Editing a minibinder against a DUF2507 protein

The target is a DUF2507 domain-containing protein from Bacillales.

Target sequence: MLNTPSPTISSFGYEIIRDHVLSSVLGKHEDEVLYWAGKDLARKFPCKTQGELIAFFADACWGTLELIKESKDGRIFHLTNDPELLQIKQRSFRLEAGFIAEQIQLANGYLTECYDEKREKQQYIMFTVKWDVKERIIQTIPTE

Starting binder: MIEFLITLLEAVAKHAPSEFIPKIVRAFKAIVDAEPNLSDEEKQSAIQEFLARMQRVLEEKNQ

In silico complex, binder last:
């Protein structure tokens, strides 16, 4: 048995937050807020390699992240999970998109964005990561 | 695991309009209060930590 859920909070509580509370509270702001929140999470839980990124998705119970394609200015991932856990109709995946974008930007130093698309019939999320090799960023030191 | 949820909701609160923070606090408290696997002491500790983080978020938003 790998890491079991902590007895301090159940996955049910996390699911309520992700699938119901955030949409109710944030309304039309949900996607924008989640994208930036995902970038903040990435800085608190750094994944220096793609393998670490994939492992983090499994450890956080976000699902199985698979690299589909890699190019000089982009990557495509597919996210799958148990259908009950994926919640593809209700859940915004902008949180995961922001997390991926920031981790890759931190690793390559170029302005990076990540787009998500729900493939409801196929039951996966497609993440399209793009960076601009002509737009090097100056990495700011996070406030502690 | 509760630390991850606190960290997630803190990140959300930093990027949401500040008027949403009371609703975020209320939702967190309700979920923690309903958790059957936490003692009363653990619930109180989690809620106090979350409130402290939300106060810092509000202070940063108010400059």

All structures and outcomes here come from computation, and none has been measured in an experiment.

1. What happens if the binder takes I to V at position 2, K to R at 23, A to L at 27 and N to S at 37? The set is predicted to be very harmful. R23 adds a hydrogen bond to the target's V25 backbone, but the binder's L9 loses target I17, and its I31 loses target G13 and I16. The larger L27, still against target V21, may prop the binder away.

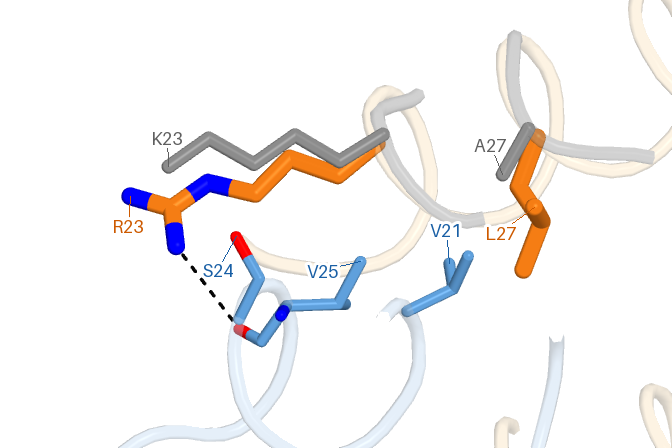
K to R at 23 and A to L at 27, old side chains gray and new orange, with target V21, S24 and V25 in blue. The close-ups each come from a single predicted structure, whose polar contacts are dashed; a bond that most other predictions lack is treated as absent in the text.

2. How about T to D at position 7 with F to M at 20? This pair outperforms the start in silico and is carried forward. D7 keeps threonine's contacts with target K44 and F45 and adds a salt bridge to K44, while M20 meets target V25, L26 and H29 as phenylalanine does. Charge pairing is a plausible cause, though neither edit is tested alone.

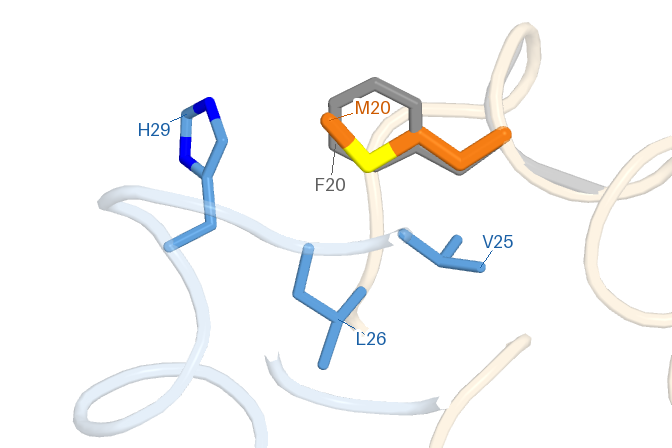
F to M at 20, beside target V25, L26 and H29.

3. What follows from F to M at position 4 and L to F at 8? The variant is expected to be a weaker binder than the best design so far. M4 holds target F45 and F56 but gives up Y14, L41 and W62. F8 trades target Y14 for R18, L22, L34 and L41, so reaching more neighbors need not improve a design.

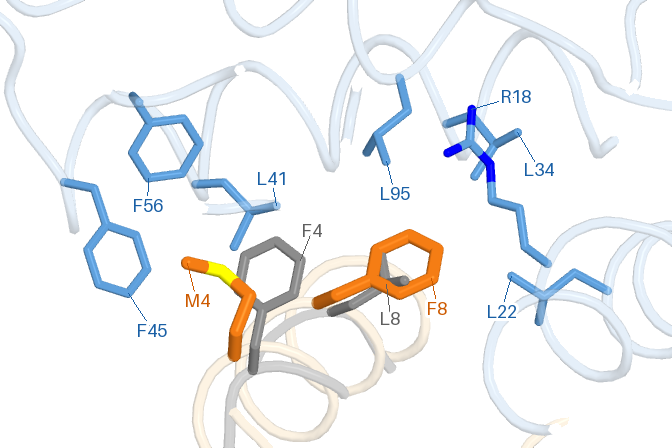
F to M at 4 and L to F at 8, among target R18, L22, L41, F45 and F56.

4. How does the binder fare with A to I at position 11, V to M at 12, A to W at 27 and N to M at 37? It underperforms badly in silico. No reliable binding arrangement emerges, so the new contacts are unknown. Binder A11, V12 and A27 lie against target A37, L22 and V21 respectively, and enlarging them together may overcrowd the interface.

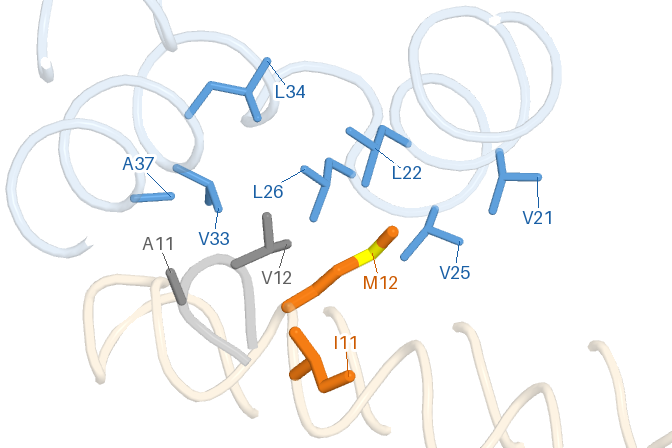
V to M at 12 and A to I at 11, near target L22, L26, V33 and A37.

5. What of L to I at position 5, L to N at 9 and I to L at 31? A much weaker binder is expected. The original side chains all rest on target I17. Afterward I5 leaves it, polar N9 only grazes it, and L31 keeps it but loses target I16. Poorer coverage of this hydrophobic patch is the likely cost.

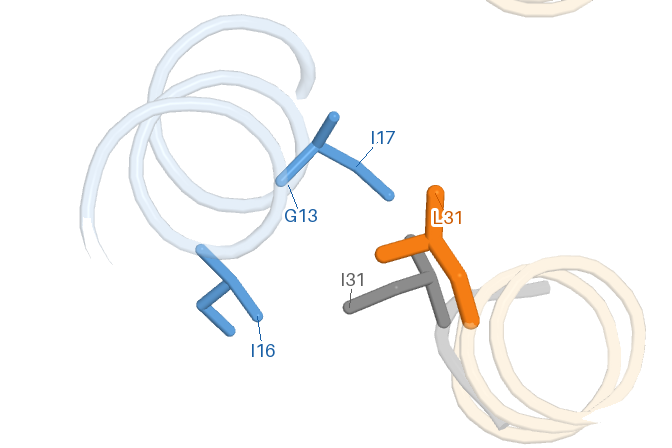
I to L at 31, with target G13, I16 and I17.

6. Does it matter if M to L at position 1 accompanies F to M at 4? The pair is predicted to be very harmful. Binder position 1 only skims the target either way, whereas M4 again loses target Y14, L41 and W62. This suggests that the largely aromatic pocket prefers a broad ring to a flexible chain.

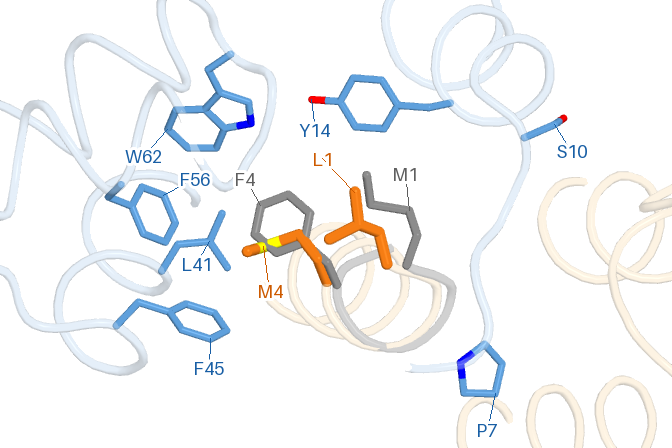
F to M at 4 and M to L at 1, with target P7, Y14, F45, F56 and W62.

7. What comes of F to I at position 4, D to F at 7 and K to M at 23? In silico, the variant greatly underperforms. I4 reaches target A60 but loses Y14, L41 and W62. F7 cannot form the salt bridge to target K44, and M23 hardly meets target V25. Any of these losses could contribute.

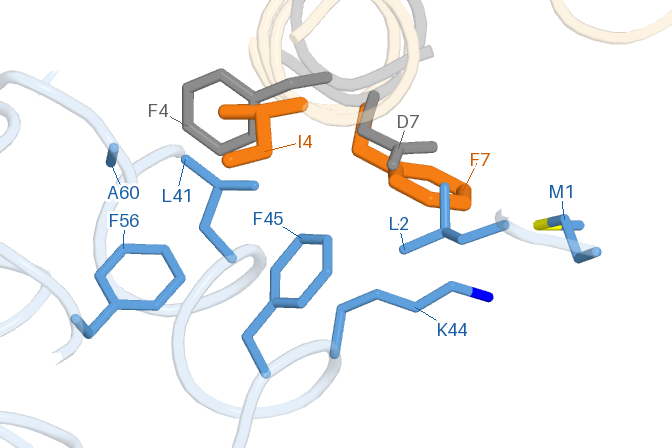
F to I at 4 and D to F at 7, near target K44, F45, F56 and A60.

8. What do M to S at position 1 and I to L at 2 do? They are predicted to be harmless but bring no clear gain, so the trial 2 design stays. S1 remains peripheral. Binder position 2, previously without a stable contact, now lies along target P7 and T8 and makes a backbone hydrogen bond with P7.

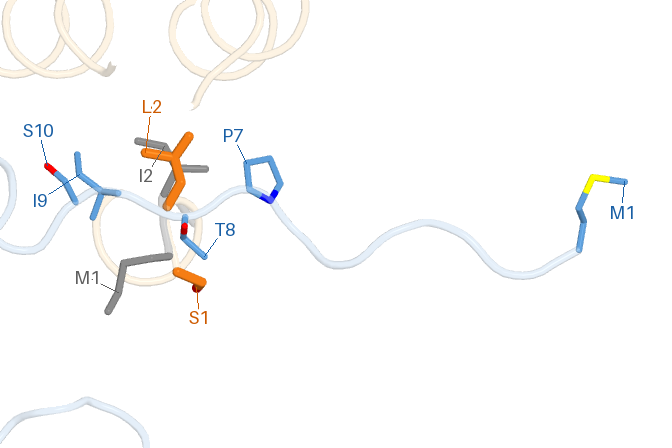
I to L at 2 and M to S at 1, beside target P7, T8, I9 and S10.

9. And F to D at position 4, P to V at 17, M to Q at 20 and P to Q at 36? These are predicted to be harmful. D4 leaves the target's aromatic pocket empty, probably because burying a charge is costly. V17 and Q20 both lose target H29, although Q20 gains a hydrogen bond to the target's V25 backbone.

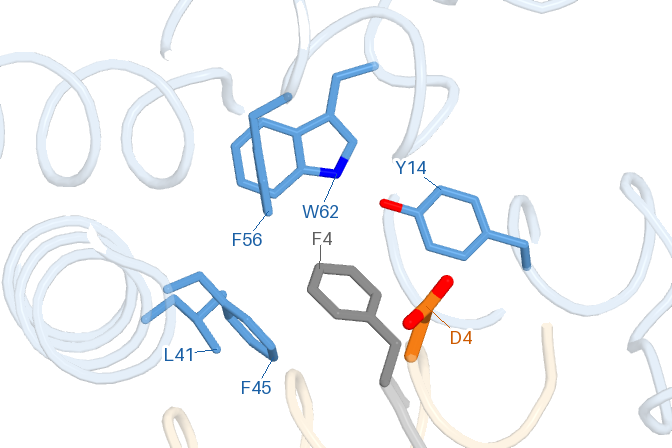
F to D at 4, with target Y14, L41, F45, F56 and W62.

10. Where do L to M at position 8, I to V at 24, A to F at 27 and R to K at 53 lead? The design is expected to be a weaker binder. M8 adds target R18 and L41, F27 adds target V25, and the other edits change little, with K53 still near the target's positive K44. The contacts do not explain the decline.

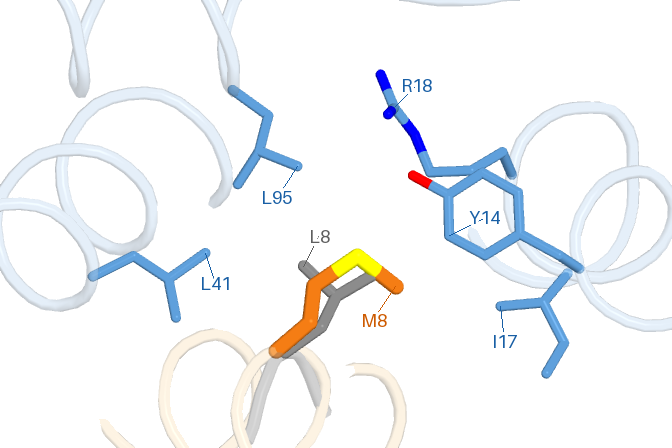
L to M at 8, among target Y14, R18, L41 and L95.

11. What is the effect of L to Y at position 8 with P to D at 17? It is predicted to be very harmful. Y8 adds target L22 and L41, but in the binder's loop D17 loses target H29 and A16 loses target V33. Either the bulky ring or the removal of rigid proline might shift that loop.

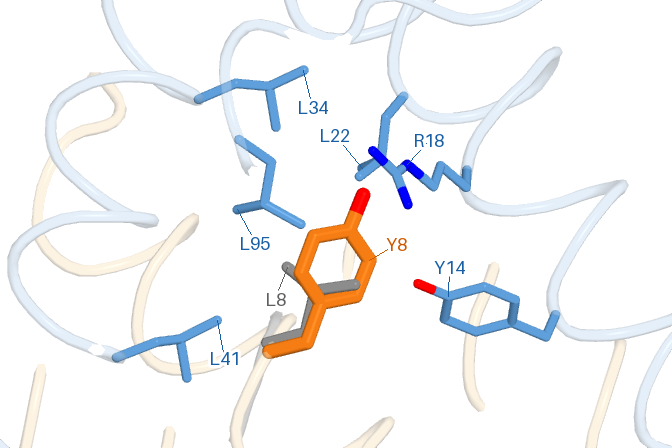
L to Y at 8, among target Y14, L22, L41 and L95.

12. How do D to T at position 7, L to Q at 8 and I to V at 31 compare? They outperform the best design so far in silico, and all are kept. Q8 hydrogen-bonds to target Y14, which a leucine side chain cannot do, and V31 adds target I9 while holding G13, I16 and I17. These gains may outweigh losing the salt bridge between binder position 7 and target K44, a lysine that binder E10 pairs with in this design.

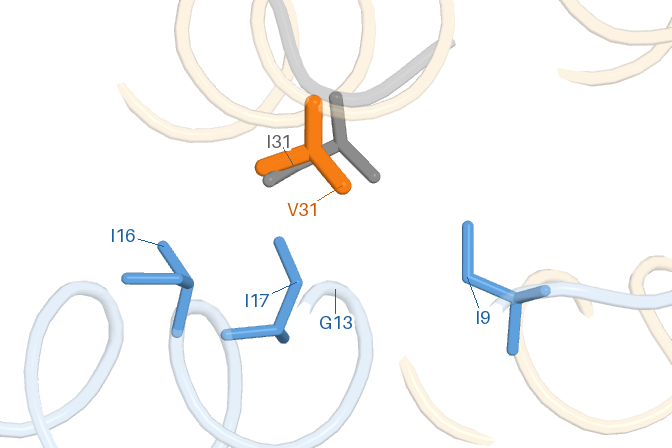
I to V at 31, with target I9, G13, I16 and I17.

13. What if the edits are E to W at position 10, V to Y at 12 and K to I at 23? The expectation is a far weaker binder. The variant cannot be placed on the target with confidence. W10 removes a charge partner for target K44, and Y12 may be too large for valine's place beside target L22, echoing the methionine in trial 4.

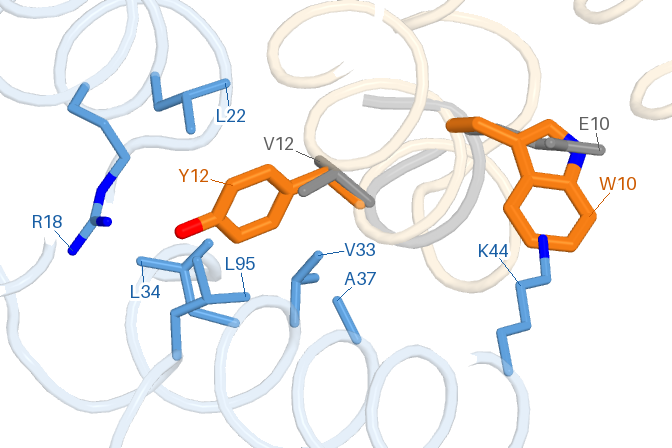
V to Y at 12 and E to W at 10, laid onto the earlier design's pose near target L22, V33 and K44.

14. What results from I to L at position 2, E to R at 10, H to M at 15 and E to D at 35? The combination underperforms in silico. L2 and D35 preserve their positions' hydrogen bonds. The likelier causes are R10, which replaces a salt bridge to target K44 with a like charge, and M15, which loses histidine's hydrogen bond to target D40.

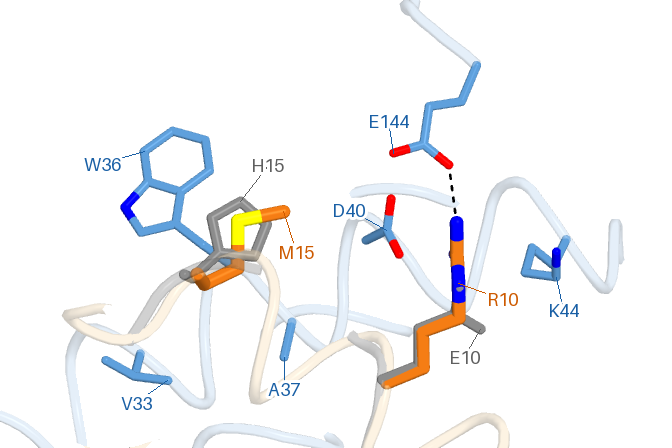
H to M at 15 and E to R at 10, with target V33, W36, D40 and K44.

15. How does the design respond to T to K at position 7, Q to I at 8 and K to F at 23? The edits are predicted to be harmful. K7 and F23 still meet target F45 and V25 respectively. I8 reaches target L95 but cannot hydrogen-bond to target Y14, which hints that glutamine's polar tip matters more than extra hydrophobic contact.

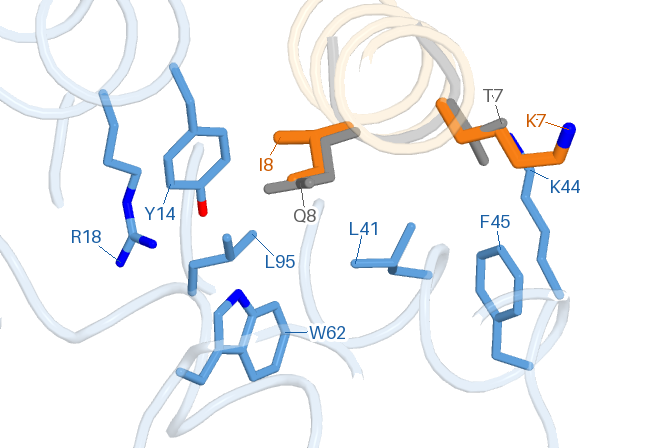
Q to I at 8 and T to K at 7, near target Y14, L41, K44, F45 and L95.

16. What about I to L at position 2, T to D at 7, A to G at 27 and E to Q at 42? This set is predicted to be helpful and is kept. D7 takes over the salt bridge to target K44 from binder E10, and L2 retains the backbone hydrogen bond with target P7. G27 only brushes target V21, and Q42 loosens from target P7. The new charge pairing or the extra room at 27 may help, but neither is isolated.

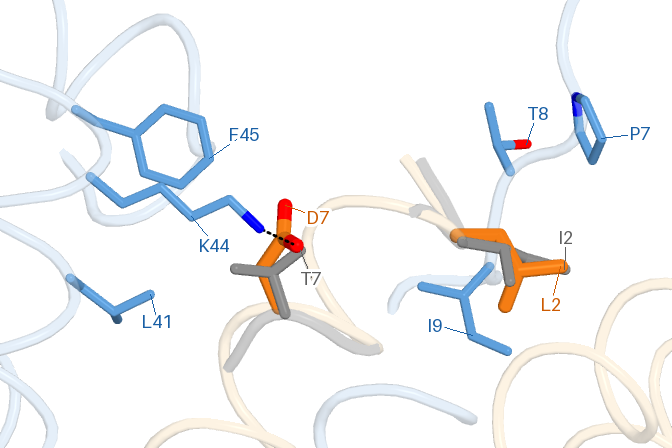
I to L at 2 and T to D at 7, with target P7, T8, K44 and F45.

The trial 16 design is the best overall, combining the binder's new L2, D7, Q8, M20, G27, V31 and Q42. It far outperforms the start in silico, with a confidently predicted interface.

Final binder: MLEFLIDQLEAVAKHAPSEMIPKIVRGFKAVVDAEPNLSDEQKQSAIQEFLARMQRVLEEKNQ

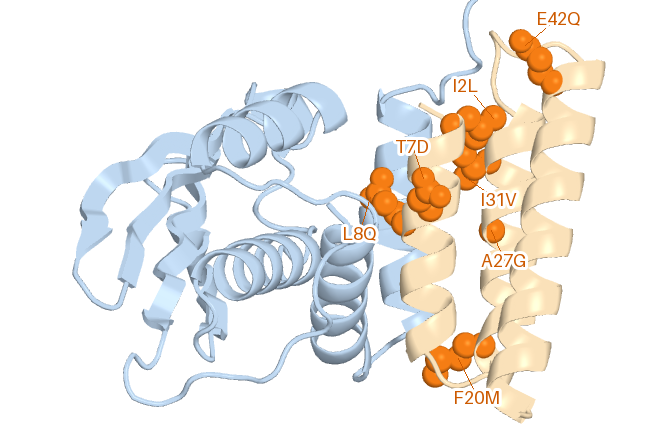
The final complex, target pale blue and binder pale orange, with side chains that differ from the start as orange spheres.

Because the edits come in groups, preferences at single positions are inferences. On the binder's first helix, the predictions favor phenylalanine at 4 for the pocket of target F45, F56 and W62, leucines at 5 and 9 over target I17, and glutamine at 8 bonding to target Y14. They also favor an acid at 7 or 10 facing target K44, and histidine at 15 beside target D40. On the second helix, they favor methionine at 20 and lysine at 23 along target V25, with valine at 31 against target G13, I16 and I17. Hydrogen bonds from the binder's position 2 backbone to target P7, and from its E35 to target S10, hold the edge.

The predictions favor keeping binder positions 11, 12 and 27 small. They weigh against removing the ring at 4, adding one at 8, or placing more positive charge near target K44.